# Side-chain swaps in a nanobody against a DGC domain protein

The starting design was a 115-residue nanobody modelled against a DGC domain containing protein from Bacillota. All structures and binding effects described here were predicted by computation, and none was measured.

Target sequence: MEENRSIEQGLIYLVACSGACSNFGQLSARVMSRLGKEKYGKPFCLAGLGAHLPRFIERGKQGSFIVIDGCPQQCALKTVEHAGMKSVKSIVIAQLGVEKKTGSFEISPEEVERVFEQVRRLLNEEADLHSLSEA

Starting nanobody: QVQLQESGGGLVQAGGSLRLSCAASGSISKDDSTTWYRQAPGKQREWVATMVYLGILLYASSVEGRFTLSRDNAKNTVYLQMNSLKPEDTAVYYCNLVDQYGSYWGQGTQVTVSS

Predicted structure:
């Protein structure tokens, strides 16, 4: 049985913005954790790439990255690219119908679940859309 | 710098239909996302539906099957077709656009569904 929605084969790492300025950072980190639990990839330390620590750079080159950013600045994606890593998917929480809440870090479990399901659907449906658009 | 204007709200009987429009002052890129939210009196604003950049459409479970997103790129406008309206759909509906630079909001349009 073949899955048309599979994530790119090989070693997949997950990184998240995890910034502290708004709800987006915590939400991106929690969504990344859920993706890790569901085997979409292995969580990876974004800060190690940003600091260009040799062990993280060498380890990161062995795989490809799914990047969960909070806002449109895409700091996580830019960090991955600046470190010379390969990104295969990039998702921005703000583009999934999440309001930015500066100065408040309250994250409801219901919001985490909704956004996680949307991210999961995007990862699977992008593969489906690719298959359909080739027709 | 992007300005959004919602329209199409009004009073409608339960079971009826309305089409909301969100017109943007500038071009809407395929890389942008447009979201409809709604807020009923005394309630938190809630997510309704999002058109994500590749044309992927996401809907809240409470509206899926009844509401449909579409767009007209020539008019820089995203539409929310609302069918089979229920009294619990009564709210102010807000359009939000997220591009690579920021997030922009309209002023809202009132939808009232009478029983």
């Amino acid at each position: 049985m073949e899955e048309n929605r599979s994530i790119e084969q090989g070693l997949i790492y997950l990184v998240a913005c995890s910034g502290a300025c708004s709800n987006f950072g915590q939400l991106s980190a929690r969504v990344m954790s859920r993706l890790g639990k569901e085997k979409y990839g292995k969580p990876f330390c974004l800060a190690g790439l940003g600091a260009h620590l040799p062990r993280f750079i060498e380890r990161g080159k062995q795989g490809s990255f799914i990047v969960i950013d909070g806002c449109p600045q895409q700091c996580a994606l830019k960090t991955v690219e600046h470190a010379g890593m390969k990104s295969v998917k990039s998702i921005v929480i703000a583009q999934l119908g999440v309001e930015k809440k500066t100065g408040s870090f309250e994250i409801s479990p219901e919001e985490v679940e909704r956004v996680f399901e949307q991210v999961r659907r995007l990862l699977n449906e992008e593969a489906d859309l690719h298959s359909l658009s080739e027709a | 710098q992007v300005q959004l204007q919602e329209s199409g709200g009004g009073l409608v009987q339960a079971g009826g239909s309305l089409r909301l429009s969100c017109a943007a002052s500038g071009s809407i890129s395929k890389d942008d996302s447009t979201t409809w939210y709604r807020q009923a009196p005394g309630k938190q604003r809630e997510w309704v539906a999002t058109m994500v950049y590749l044309g992927i459409l996401l809907y809240a479970s409470s509206v899926e099957g009844r509401f449909t997103l579409s767009r007209d790129n020539a008019k820089n406008t995203v539409y929310l077709q609302m069918n089979s309206l229920k009294p619990e759909d009564t709210a102010v509906y807000y359009c939000n656009l997220v591009d690579q630079y920021g997030s922009y909001w309209g002023q809202g349009t009132q939808v009232t569904v009478s029983s």

Residues are numbered sequentially along each chain, not by an antibody scheme. The binder's framework residues Tyr37, Arg45, Trp47 and Trp105 lay along the target's Gly97–Glu99 loop, with Arg45 forming a salt bridge to Glu99. CDR1 and CDR3 met target Gln95, while CDR2 rested on a helical surface including target Gln118, Leu122 and Leu129. Each variant was compared with its parent, the best design up to that point.

## p.Leu58Phe

Binder Leu58, in CDR2, packed against target Gln118. Swapping it for phenylalanine was expected to raise affinity, and this variant became the parent. The ring reached target Arg121 and Leu122 as well as Gln118, probably covering the helix more fully. Binder Thr50 also gained contact with target Leu96, although binder Trp47 lost Gln118.

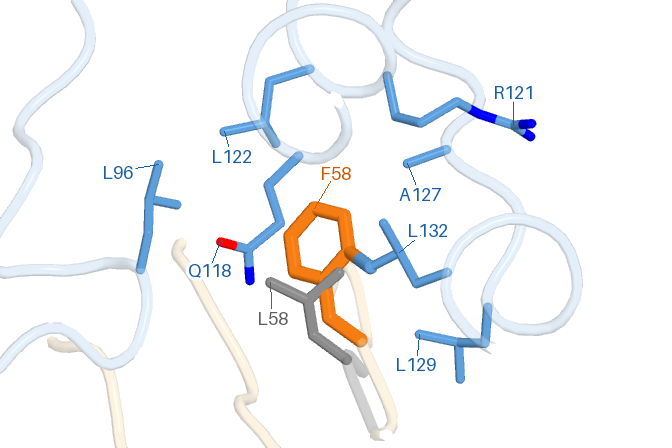
The p.Leu58Phe swap beside target Leu96, Gln118, Arg121 and Leu122, with the old side chain gray, the new one orange and target residues blue. Throughout, dashed lines are the polar contacts of just the one model drawn; the text goes by what most predictions agree on, which may be fewer bonds.

## p.Ile56Glu

In CDR2, binder Ile56 rested on target Leu122 and Ala127. With glutamate there, the binder was predicted to bind much as before, and the parent was retained. Glu56 kept the Leu122 contact but sat near the like charge of target Glu125, apparently at little net cost.

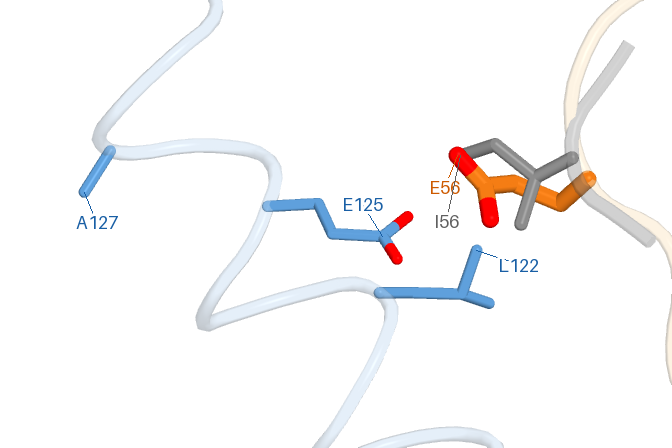
The p.Ile56Glu swap with target Leu122, Glu125 and Ala127.

## p.Ser103Gln

Binder Ser103, in CDR3, had no steady contact with the target. Once glutamine replaced it, the binder was predicted to bind more tightly, and the swap was carried forward. The longer side chain hydrogen-bonded to the backbone of target Val98, probably helping to secure the loop. Binder Tyr37 also traded packing on target Glu99 for a hydrogen bond to its backbone.

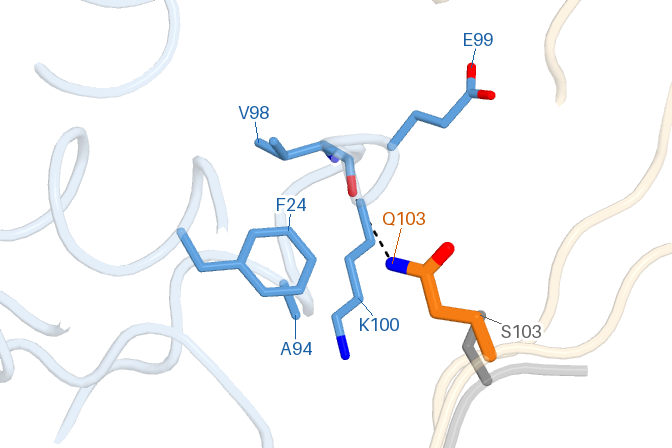
The p.Ser103Gln swap with target Phe24, Val98, Glu99 and Lys100.

## p.Gln100Lys

Binder Gln100, in CDR3, only grazed target Pro72 and Gln73. Lysine at this position was expected to leave affinity intact, so the parent stood. It brushed Pro72 alone, and its charge evidently found no partner.

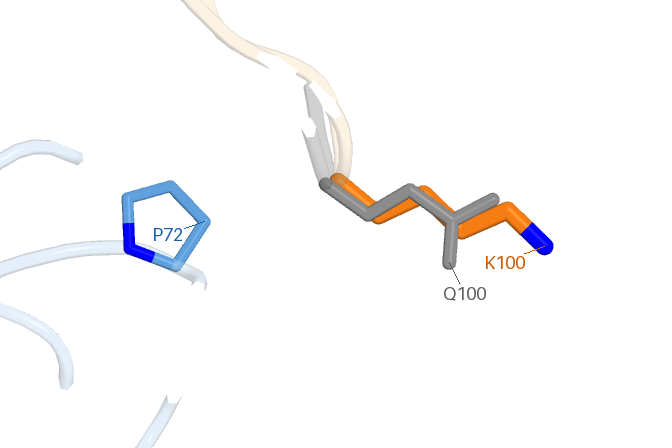
The p.Gln100Lys swap near target Pro72.

## p.Leu54Asp

Binder Leu54, in CDR2, lightly touched target Glu126, Leu129 and His130. With aspartate, the modelled binder held the target about as well as before, and the parent was kept. Asp54 made no steady contact, suggesting that the leucine had contributed little.

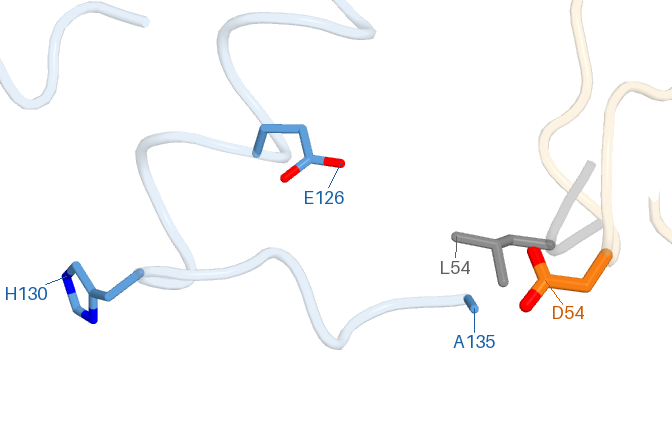
The p.Leu54Asp swap with target Glu126, His130 and Ala135.

## p.Asp99Asn

Binder Asp99, in CDR3, made only glancing contact with target Pro72. Once it became asparagine, predicted binding was essentially unchanged, and the swap was set aside. Asn99 still skimmed Pro72, and binder Tyr37 regained packing on target Glu99. The negative charge at binder position 99 therefore seemed dispensable.

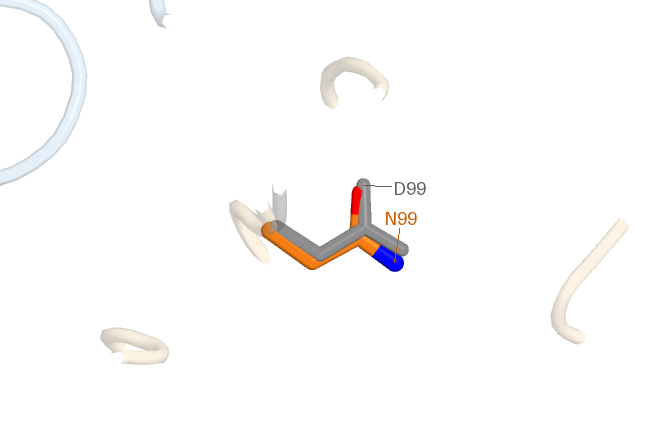
The p.Asp99Asn swap, with no target residue close enough to be drawn.

## p.Ile56Glu in the Gln103 parent

In the current parent, binder Ile56 packed on target Leu122 and Leu129. Glutamate in this background was expected to lower affinity and was not adopted. It again touched Leu122 and approached target Glu125, but lacked the Leu129 contact. Because the like charges were close in both backgrounds, losing hydrophobic packing on Leu129 may explain the difference.

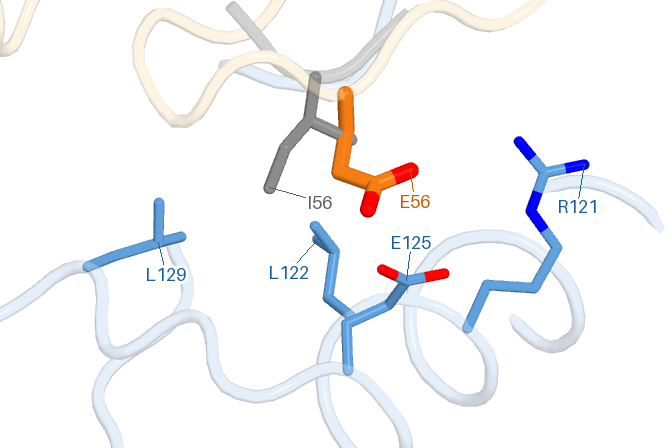
The p.Ile56Glu swap with target Arg121, Leu122, Glu125 and Leu129.

## p.Leu54Lys

Binder Leu54, at the fringe of target Glu126, Leu129 and His130, was next swapped for lysine. The binder was predicted to bind about as avidly as before, leaving the parent in place. Lys54 just reached Leu129 and formed no salt bridge with Glu126, so neither charge appeared useful here.

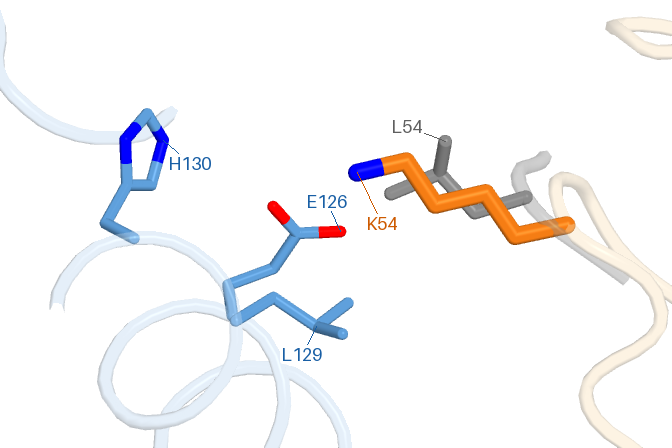
The p.Leu54Lys swap with target Glu126, Leu129 and His130.

## p.Leu54Phe

Phenylalanine also replaced binder Leu54, with its faint contacts to the same target residues. Once the swap was made, computed binding stayed about level, and the parent remained. The ring found no steady contact, although binder Tyr37 picked up packing on target Glu99. Position 54 probably lay too far out for side-chain chemistry to matter much.

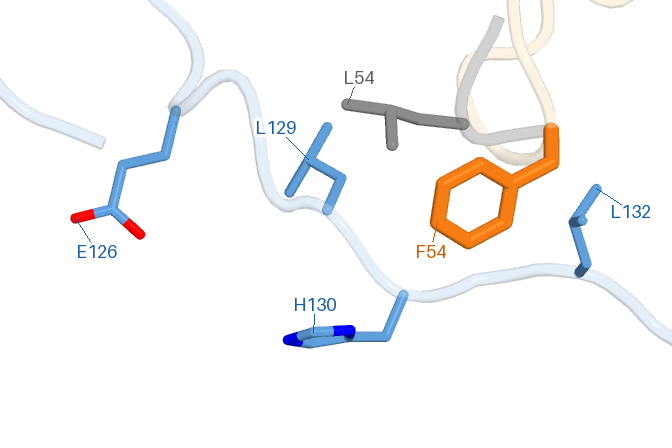
The p.Leu54Phe swap with target Glu126, Leu129, His130 and Leu132.

## p.Lys30Ser

Binder Lys30, in CDR1, had no lasting contact with the target. Serine was expected to preserve affinity, and the parent was unchanged. Ser30 was equally detached, consistent with a position outside the interface.

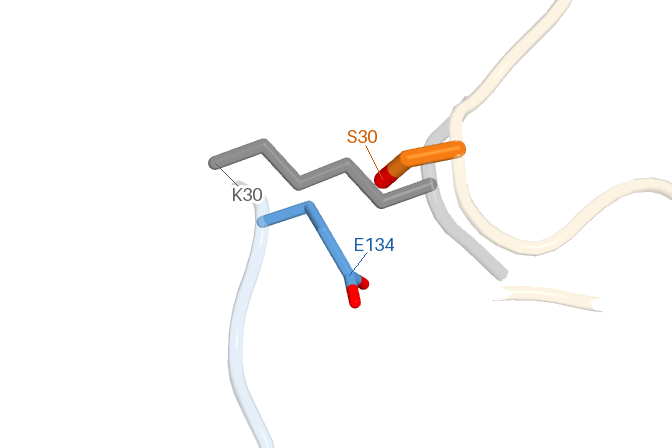
The p.Lys30Ser swap near target Glu134.

## p.Tyr53Lys

Binder Tyr53, in CDR2, lay against target Glu126. With lysine, the binder was predicted to bind much as it had, so the swap was not kept. Lys53 made no steady contact despite the nearby acid, implying that the ring's packing had been worth little.

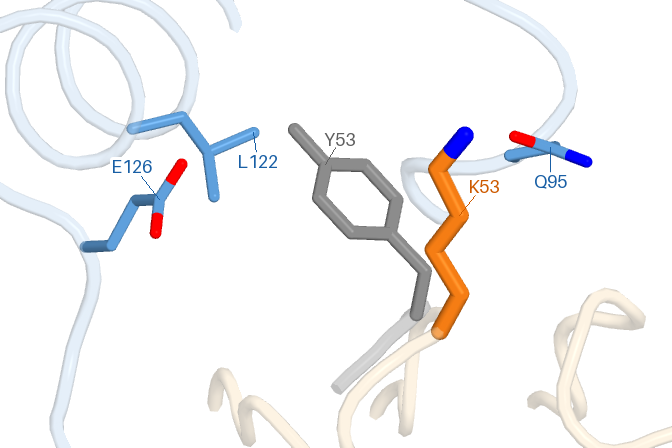
The p.Tyr53Lys swap with target Gln95, Leu122 and Glu126.

## p.Ser33Ile

Binder Ser33, in CDR1, packed on target Gln95 and hydrogen-bonded to its backbone. Once isoleucine took its place, the binder was predicted to bind far more loosely, and the variant was discarded. The complex could not be modelled with confidence, so its contacts were unknown. Isoleucine lacks the hydroxyl, and its branched bulk may have crowded a close approach to the target backbone.

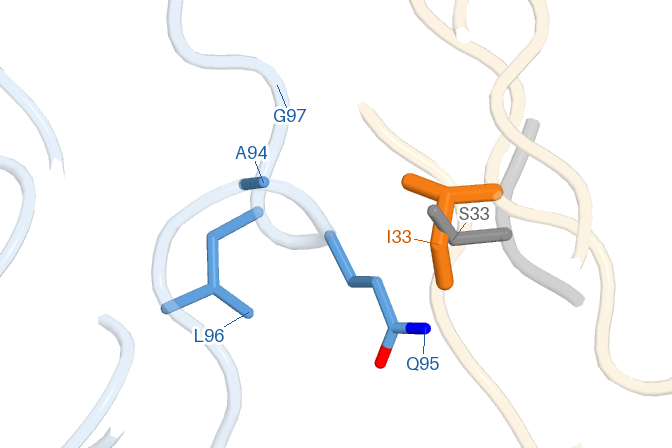
The p.Ser33Ile swap with target Ala94, Gln95, Leu96 and Gly97.

## p.Phe58Leu

Binder Phe58 spanned target Gln118, Arg121 and Leu122. Restoring leucine was expected to lower affinity sharply, and phenylalanine stayed. Leu58 reached only Gln118. Binder Thr50 also lost target Leu96, and binder Leu57 lost a backbone hydrogen bond to target Arg121, suggesting that the ring helped seat the surrounding CDR2 residues.

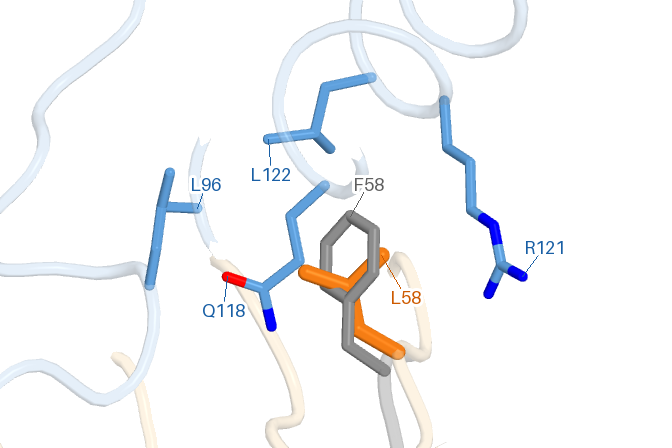
The p.Phe58Leu swap with target Leu96, Gln118, Arg121 and Leu122.

## p.Phe58Tyr

Tyrosine added a hydroxyl to the binder's Phe58 ring, which lay on target Gln118, Arg121 and Leu122. With this swap, the binder was predicted to bind far less avidly, and the parent was retained. No reliable binding arrangement emerged. The site may have lacked room or a hydrogen-bond partner for the hydroxyl, so an aromatic ring alone seemed insufficient.

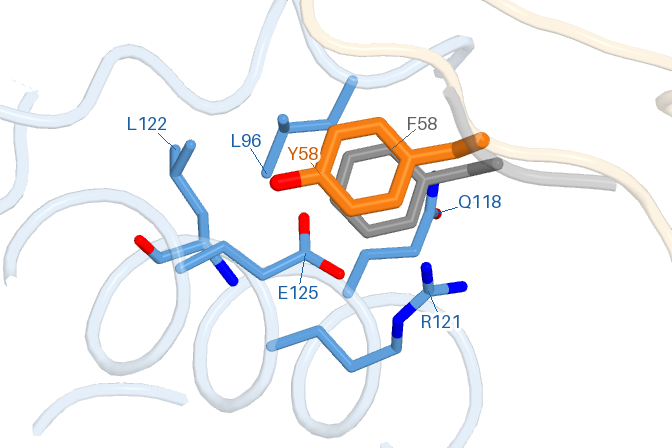
The p.Phe58Tyr swap with target Leu96, Gln118, Arg121, Leu122 and Glu125.

## p.Thr50Trp

Binder Thr50, in CDR2, packed against target Leu96. Once it became tryptophan, predicted binding was much weaker, and the swap was dropped. The model gave no dependable placement of the binder. The large indole probably could not fit where threonine had met the target loop.

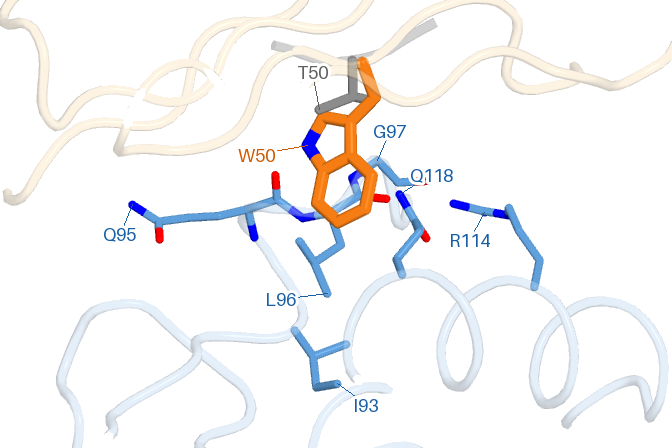
The p.Thr50Trp variant laid onto the parent's pose, with target Ile93, Leu96, Gly97, Arg114 and Gln118.

## p.Asp99Leu

Binder Asp99, which skimmed target Pro72, was swapped for leucine. This was expected to reduce affinity, and the parent stood. Leu99 still only brushed Pro72. Binder Tyr37 and Val98 gained packing on target Glu99 and Gln95, respectively, but binder Gln103 lost its hydrogen bond to the target's Val98 backbone. Since asparagine had been tolerated, the hydrophobic side chain may have shifted CDR3.

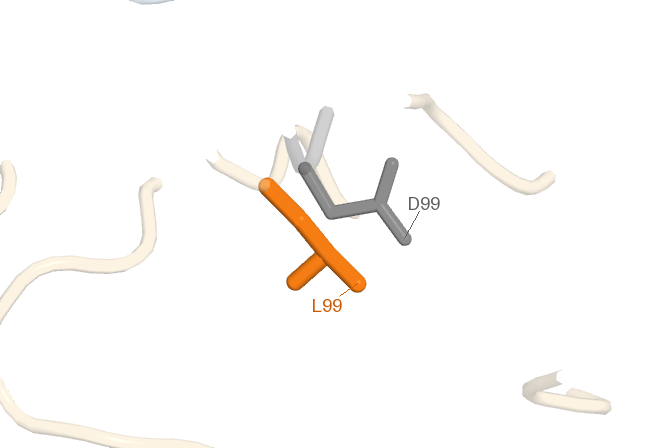
The p.Asp99Leu swap, with no target residue near enough to be shown.

## p.Phe58Ser

Serine replaced binder Phe58, the ring covering target Gln118, Arg121 and Leu122. With it, the binder was predicted to bind much more weakly, and the variant was not adopted. Ser58 touched and hydrogen-bonded to Gln118 but reached neither Arg121 nor Leu122, and binder Tyr37 lost its packing on target Gly97. The new bond apparently could not replace the ring's broad contact.

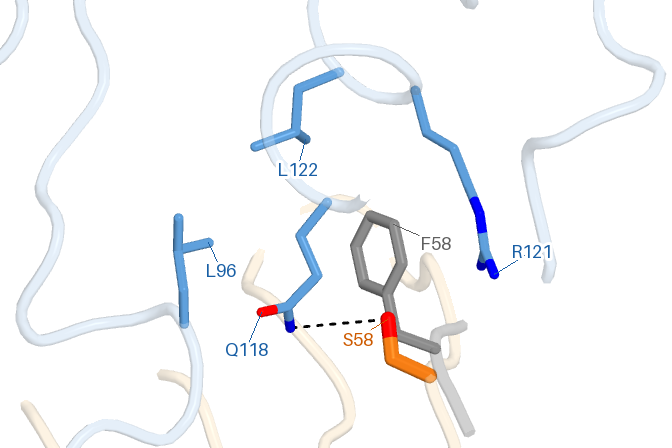
The p.Phe58Ser swap with target Leu96, Gln118, Arg121 and Leu122.

## The best design

The best design carried p.Leu58Phe and p.Ser103Gln. It was predicted to bind far better than the starting nanobody, although confidence in its modelled interface was only moderate.

Final nanobody: QVQLQESGGGLVQAGGSLRLSCAASGSISKDDSTTWYRQAPGKQREWVATMVYLGILFYASSVEGRFTLSRDNAKNTVYLQMNSLKPEDTAVYYCNLVDQYGQYWGQGTQVTVSS

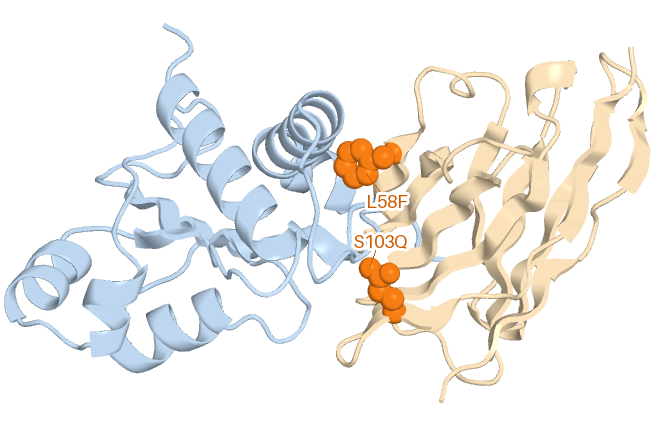
The whole final complex, with the target pale blue, the binder pale orange and the side chains that differ from the start as orange spheres.

## What the predictions favored at this target

On the target's helical surface, the predictions favored phenylalanine at binder position 58, covering Gln118, Arg121 and Leu122, while leucine, serine and tyrosine all fared much worse. Hydrophobic Ile56 against target Leu122 and Leu129 was preferred in the final background to an acid near target Glu125.

Along the target's Gln95–Glu99 stretch, they favored small residues at binder positions 33 and 50 and hydrogen bonds to the target backbone, supplied by binder Ser33, Tyr37 and Gln103. Binder Arg45 paired with target Glu99, and binder Trp47 and Trp105 packed on the same loop, but these residues and Tyr37 were never varied.

Binder positions 30, 53, 54 and 100 tolerated the swaps tried without predicted gain, and position 99 suited aspartate or asparagine better than leucine. The predictions argued most strongly against adding bulk at positions 33 and 50, or against any of the tested replacements for Phe58.